# Nanobody changes against a bacterial amidohydrolase-related domain-containing protein

The target is a bacterial amidohydrolase-related domain-containing protein.

Target sequence: MIAPRGDWGELMEEQLAEENPEALLADGFDEALIGITANYHSPTVAVYDLAKCVKILMDQGMSDEEAVEYLSFNTLSAYVGPNGPLFIRTE

Starting nanobody, numbered sequentially rather than by an antibody scheme: EVQLVESGGGLVQAGGSLRLSCAASGSLSNINGEGWYRQAPGKQRVVVASILSDGFKLYSNSVKGRFTISRDNAKNTVYLQMNSLKPEDTAVYYCWLKKLSGTEYWGQGTQVTVSS

Structure prediction before any mutation:
């Protein structure tokens, strides 16, 4: 199947749903979804690129500082159980 | 101390909708996040949807696209709009609130039953 980049995110969500239907997805950040975990000893969860999450928020009107603060204090420090997504730095 | 009171559960046919409400009262400062868990018979309690204090929303893959979490800050109430319900959504639904300290509060639960 040949797909645009957005469809690659859909394929990852489909694989995630197949492996762990209880995995949590971040609403509004599909374009920042860059992978799923492959650790056989823990639930498969979504992996988001933190810089892309910041860019998504900036495209919605936040300053860089506002977007970083939005993600840092409550989102990155929050633990929502073993099914929650990971946010990683790629840069 | 925080108290959480759920309402809106009940019996509904597959394909139907329900809206759950969770009214919070008490000491409501320093909230990290709120949300809904569910526990089906014989299963462990799992998160369904969460809304963090900054408005960030998370949904389990099993309900994404069908359920919507929202918060009315003036009423200190969190809602779960549940559409396109399936028999596998049958469970006791628990409202949940977590403080920045890590302390968690739970409601007593409301039964949702989806008949085929």
């Amino acid at each position: 199947m040949i797909a645009p980049r957005g469809d690659w995110g859909e394929l990852m969500e489909e694989q995630l749903a197949e492996e762990n239907p209880e995995a949590l997805l971040a609403d509004g950040f599909d374009e920042a979804l860059i992978g799923i975990t492959a650790n056989y000893h823990s639930p498969t969860v979504a992996v988001y690129d933190l810089a892309k999450c910041v860019k998504i928020l900036m495209d919605q009107g936040m300053s860089d500082e506002e977007a970083v603060e939005y993600l840092s204090f409550n989102t990155l420090s929050a633990y929502v159980g073993p099914n929650g997504p990971l946010f990683i730095r790629t840069e | 101390e925080v108290q959480l009171v759920e309402s809106g559960g009940g019996l509904v046919q597959a394909g139907g909708s329900l809206r759950l409400s969770c009214a919070a009262s008490g000491s409501l400062s320093n909230i990290n996040g709120e949300g809904w868990y569910r526990q089906a018979p014989g299963k462990q309690r799992v998160v369904v949807a969460s809304i963090l204090s900054d408005g960030f929303k998370l949904y389990s893959n099993s309900v994404k696209g069908r359920f919507t979490i929202s918060r009315d800050n003036a009423k200190n109430t969190v809602y779960l709009q549940m559409n396109s319900l399936k028999p596998e959504d049958t469970a006791v639904y628990y409202c949940w609130l977590k403080k920045l300290s890590g302390t968690e509060y739970w409601g007593q639960g409301t039964q949702v039953t989806v008949s085929s």

All structures and binding outcomes here are computed predictions, not laboratory measurements.

## S53W

In the starting binder, which is the first reference, S53 of CDR2 hydrogen-bonds to target N74. S53W is likely a wash, and the reference stays. The tryptophan rests against target F73 instead, so a new aromatic contact may simply offset the lost hydrogen bond.

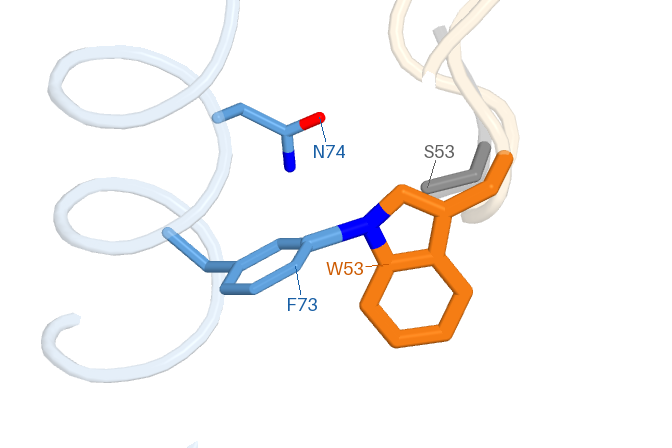
S53W near target F73 and N74, with the old side chain in gray, the new one in orange and target residues in blue. Each close-up shows one of several predicted models, with close polar atoms joined by dashes; the text follows the consensus of the predictions, so the two can differ.

## G33P

Binder G33, in CDR1, has no lasting contact with the target. With G33P, the predicted association is favored over the reference, and this design takes its place. The proline lies against target V80, and binder N32 gains a hydrogen bond to the backbone of target N74. Replacing a flexible glycine may steady the loop while adding some nonpolar surface.

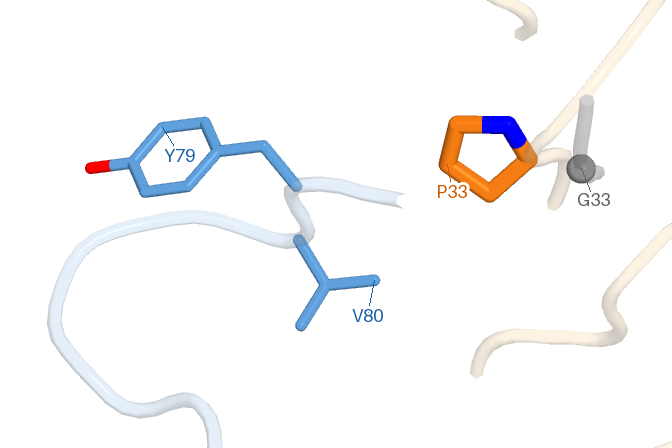
G33P beside target Y79 and V80.

## D54L and Y59R

In CDR2, D54 contacts target Y70 and N74 and hydrogen-bonds to Y70 and T75. Binder Y59 pairs backbones with target L25 and leans on D27. Together, D54L and Y59R are a probable wash, and neither is kept.

L54 retains only the Y70 contacts, while R59 keeps the backbone pairing and forms a salt bridge with target D27. Binder S60, N61 and K64 each give up a contact, so gains and losses may cancel.

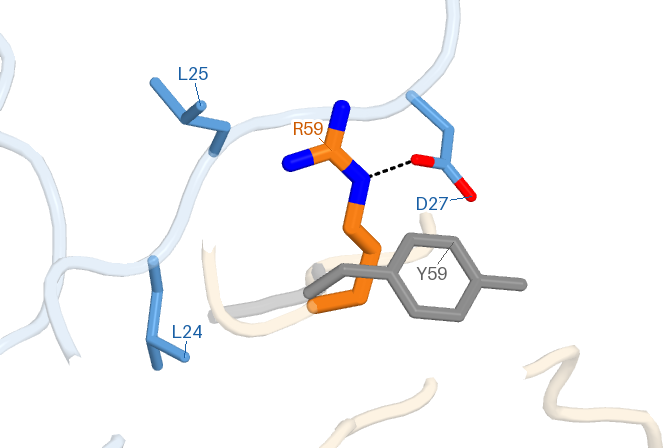
Y59R with target L24, L25 and D27.

## F56V

F56, in CDR2, sits in a largely nonpolar patch formed by target A26, F29, T75 and F87. Carrying F56V, the binder is predicted to bind about as well as the reference, which stays. Valine only grazes F29 and T75, suggesting that the patch does not need to be completely filled.

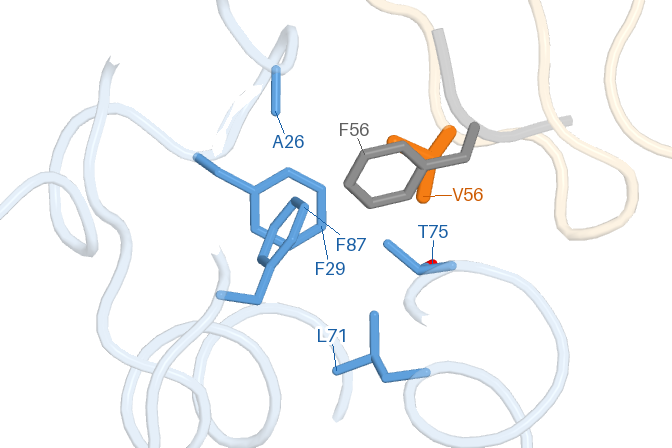
F56V among target A26, F29, L71, T75 and F87.

## N30S and S53Q

N30, in CDR1, makes no consistent target contact, while S53, in CDR2, hydrogen-bonds to target N74. N30S with S53Q is likely an improvement, and both enter the reference.

S30 also lacks a steady partner, Q53 merely brushes N74, and the backbone of binder F56 gains a hydrogen bond to target Y70. The loops may settle differently, but the contacts explain little and neither change can be credited alone.

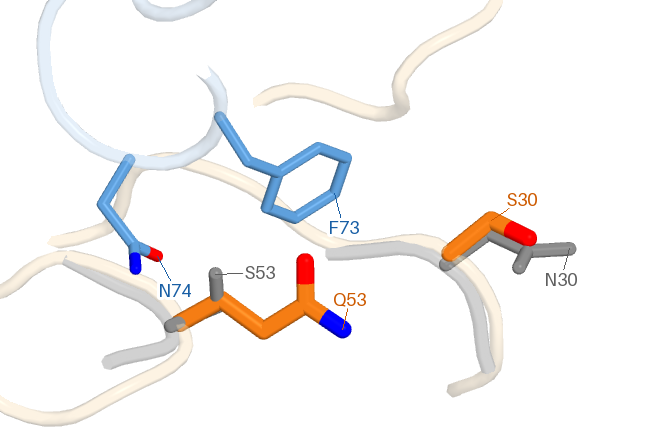
S53Q and N30S, shown with target F73 and N74.

## F56E

Binder F56 now touches target A26, F29, Y70, T75 and F87. With F56E, the predicted association is strongly disfavored relative to the reference, and the change is dropped. No reliable bound arrangement emerges, so there are no new contacts to read. The likely cost is stripping water from a charged carboxylate to place it against a nonpolar surface.

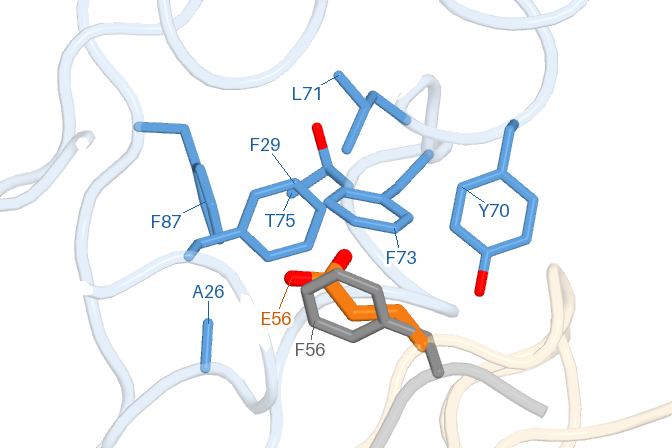
F56E with target residues including A26, F29, Y70, T75 and F87.

## F56I

Here isoleucine replaces the phenylalanine on that same target patch. F56I is a probable wash, so the reference keeps F56. I56 contacts target F29, Y70 and T75, and binder D54 picks up hydrogen bonds to Y70 and T75. Taken with valine and glutamate, this suggests that hydrophobic character matters more here than an aromatic ring.

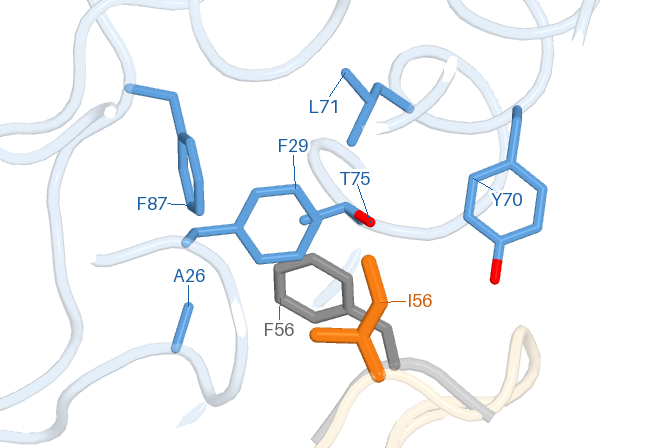
F56I with target residues including F29, Y70 and T75.

## Y59L

Binder Y59 bonds backbone to backbone with target L25 and rests on D27. Carrying Y59L, the binder is essentially unchanged in predicted binding, and the reference stands. Leucine preserves both contacts, while nearby framework hydrogen bonds rearrange around target P21 and E22. The tyrosine ring seems dispensable, plausibly because the bond to L25 uses only main-chain atoms.

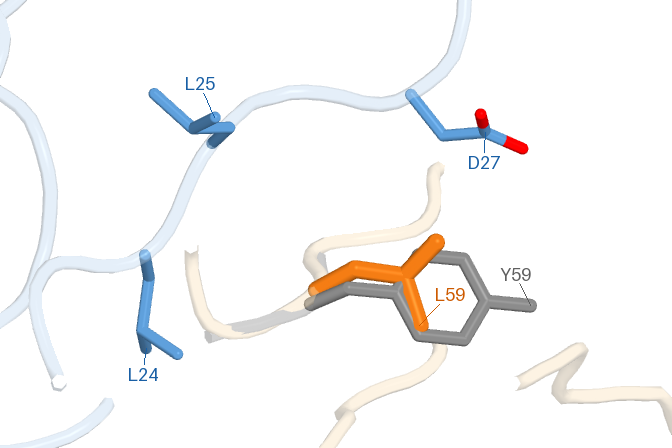
Y59L beside target L24, L25 and D27.

## D54N

In the reference, binder D54 lies against target Y70 and N74 and hydrogen-bonds to N74. D54N is likely an improvement, and this design becomes the reference.

N54 stays against Y70 and hydrogen-bonds to its backbone, giving up N74, while binder F56 loses its own bond to Y70. Asparagine has nearly the shape of aspartate, but its neutral amide can donate a hydrogen bond to a backbone carbonyl, which may explain the gain. Leucine, tried earlier alongside Y59R, also removes the charge but offers no such donor.

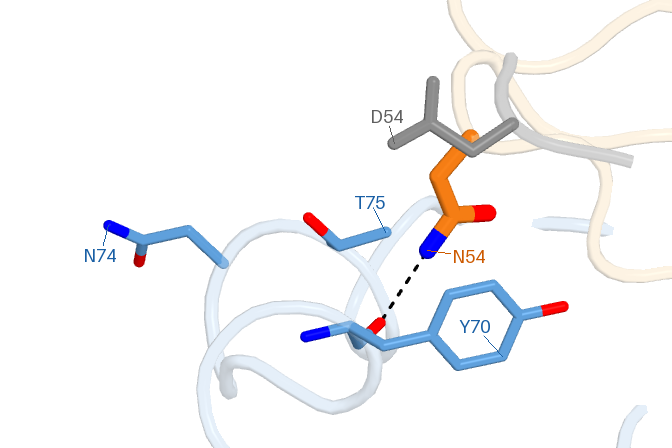
D54N near target Y70, N74 and T75.

## S50V and K57W

In CDR2, S50 lightly touches target V80, and K57 pairs its backbone with that of target D27. With S50V and K57W, the modelled association is heavily disfavored relative to the reference, and neither is kept.

V50 still only skims V80, and W57 keeps the backbone bond while settling onto D27, so the contacts do not explain the drop. Losing a positive charge near an acidic target surface could contribute, as could a branched side chain at position 50.

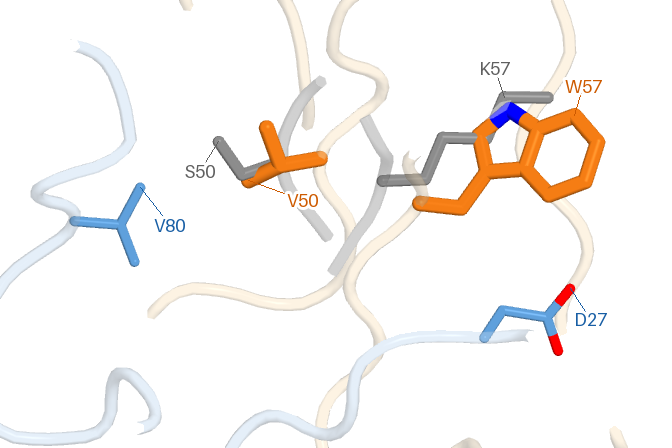
K57W and S50V with target D27 and V80.

## N32Q and K57M

N32, in CDR1, just reaches target A78, and binder K57 has its backbone bond to target D27. N32Q with K57M is a probable large impairment, and the reference stays.

Q32 contacts A78 and hydrogen-bonds to the backbone of target N74, while M57 keeps its backbone bond and lies on D27. These added contacts do not account for the result. Both designs that remove K57 fare much worse, hinting that its charge matters, though each includes a second change.

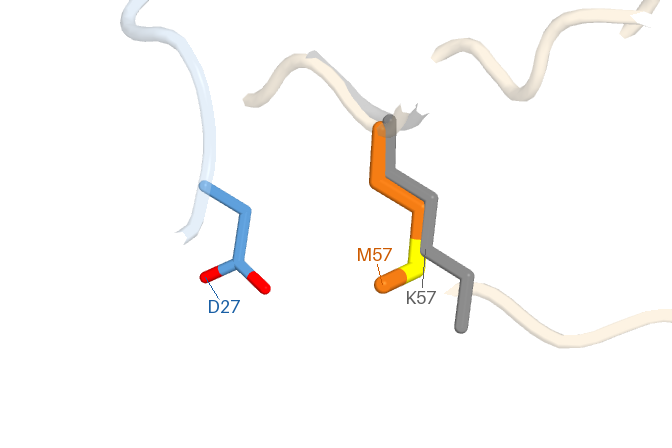
K57M next to target D27.

## P33T

Binder P33 rests on target V80. Carrying P33T, the binder is expected to bind much like the reference, which retains proline. Threonine makes only glancing contact with target A78 and V80, while binder F56 and S60 gain hydrogen bonds. Close contact with V80 thus seems optional, and the earlier gain here may owe more to replacing glycine than to proline itself.

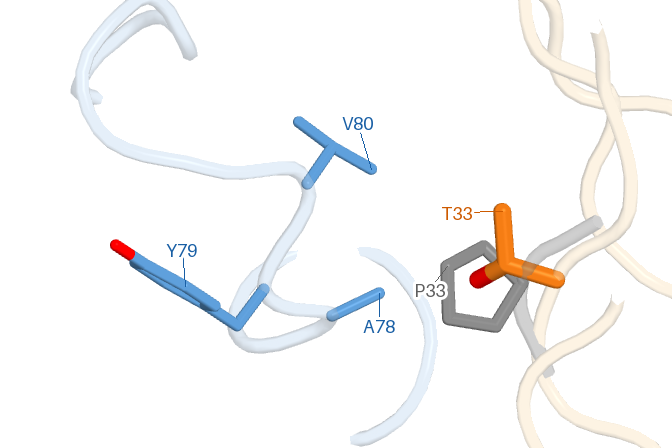
P33T near target A78, Y79 and V80.

## Y59W

Binder Y59 still pairs with the backbone of target L25 and touches D27. Y59W is likely a setback and is not kept. Tryptophan holds the backbone bond but lies against L25 instead of D27. Its larger ring system may fit poorly here, although the contacts alone do not establish a cause.

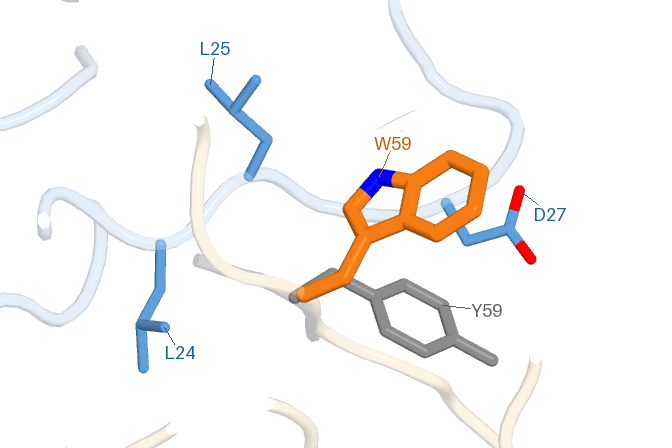
Y59W alongside target L24, L25 and D27.

## S50R

The small side chain of binder S50 only brushes target V80. With S50R, the computed association is disfavored relative to the reference, so serine stays.

Arginine presses on V80 and hydrogen-bonds to its backbone. However, binder P33 loses V80, S60 loses target E22, and N61 loses its backbone bond to target P21. The long side chain probably makes room for itself at the expense of the surrounding interface.

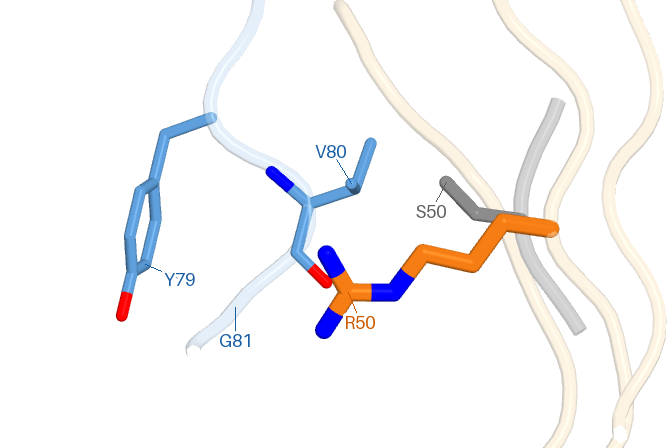
S50R with target Y79, V80 and G81.

## S50A

This change removes the hydroxyl from binder S50, at the edge of target V80. S50A is a probable wash and is not carried forward. Alanine touches V80 just as lightly, and binder N61 gains a hydrogen bond to the backbone of target E13. Small size appears to matter more than the hydroxyl.

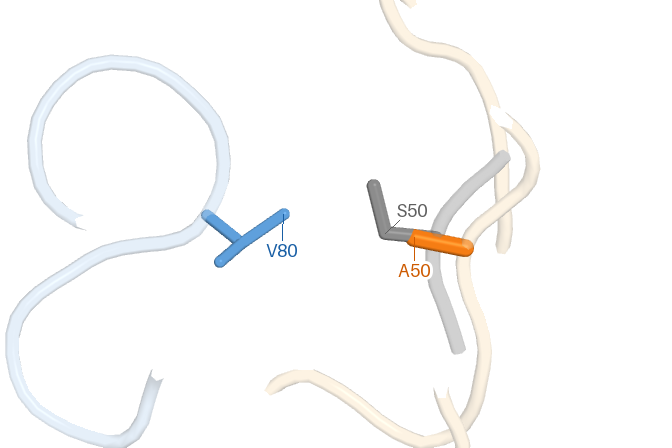
S50A beside target V80.

## P33L and L58E

P33, in CDR1, contacts target V80, and L58, in CDR2, nestles among target A26, V80 and P85. Carrying P33L and L58E, the binder is severely impaired in predicted binding relative to the reference, and both are dropped.

L33 only grazes target S77 and V80. E58 touches target L24 and P85 but loses A26 and V80. A charge in this nonpolar patch is a plausible cause, echoing F56E, but P33L may share the responsibility.

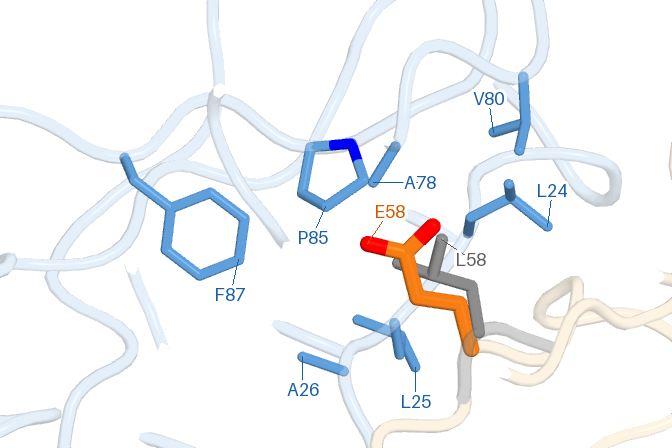
L58E among target residues including L24, A26, V80 and P85.

## Y59I

Isoleucine replaces binder Y59, which bonds to the backbone of target L25 and leans on D27. Y59I is likely a wash, leaving the reference in place. I59 keeps the backbone bond without the side-chain contact to D27. Binder F56 gains contacts with target Y70 and L71 as S60 and N61 lose some of theirs. Losing D27 is therefore unlikely to be the whole reason tryptophan fares worse.

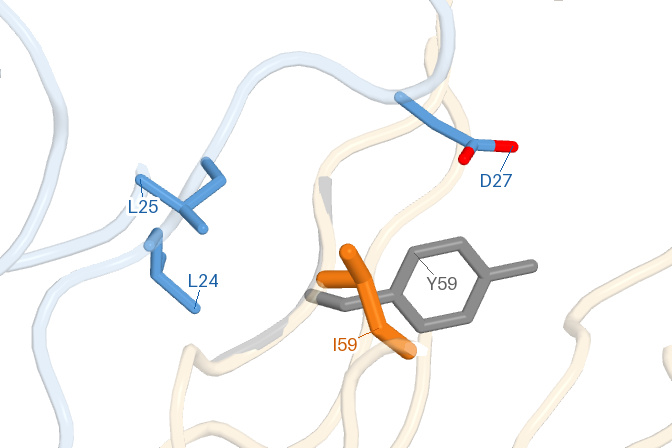
Y59I near target L24, L25 and D27.

## N30S, G33P, S53Q and D54N together

The best design overall carries these four changes. It is predicted to bind far better than the starting nanobody, with moderate confidence in the modelled interface.

Final sequence: EVQLVESGGGLVQAGGSLRLSCAASGSLSSINPEGWYRQAPGKQRVVVASILQNGFKLYSNSVKGRFTISRDNAKNTVYLQMNSLKPEDTAVYYCWLKKLSGTEYWGQGTQVTVSS

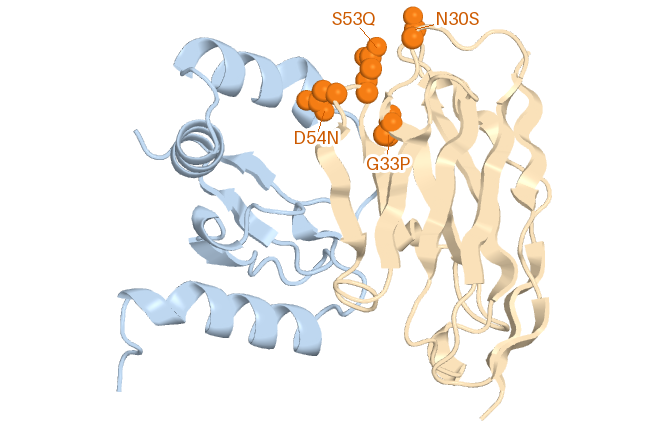
The final complex, with the target in pale blue, the binder in pale orange and the side chains changed by N30S, G33P, S53Q and D54N as orange spheres.

## What the predictions favor

CDR2 carries the core of the modelled interface. Binder K57 and Y59 pair backbones with target D27 and L25, while binder F56 and L58 cover target A26, F29, F87, V80 and P85. The framework extends this surface: V46 and V47 meet target E22 and L24, N61 and S62 bond to the target backbone around P21, and K64 forms salt bridges with target E13 and D30. No design tests those framework residues.

The predictions favor a hydrophobic side chain at binder position 56, where phenylalanine, isoleucine and valine all serve, and probably at 58. They also favor asparagine at 54, serine or alanine at 50, and proline or threonine at 33. Position 59 accepts tyrosine, leucine or isoleucine, and S30 and Q53 are supported only as a pair.

The changes to avoid are glutamate at 56, arginine at 50 and tryptophan at 59. On the weaker evidence of paired changes, the predictions also favor retaining lysine at 57 and keeping negative charge away from 58.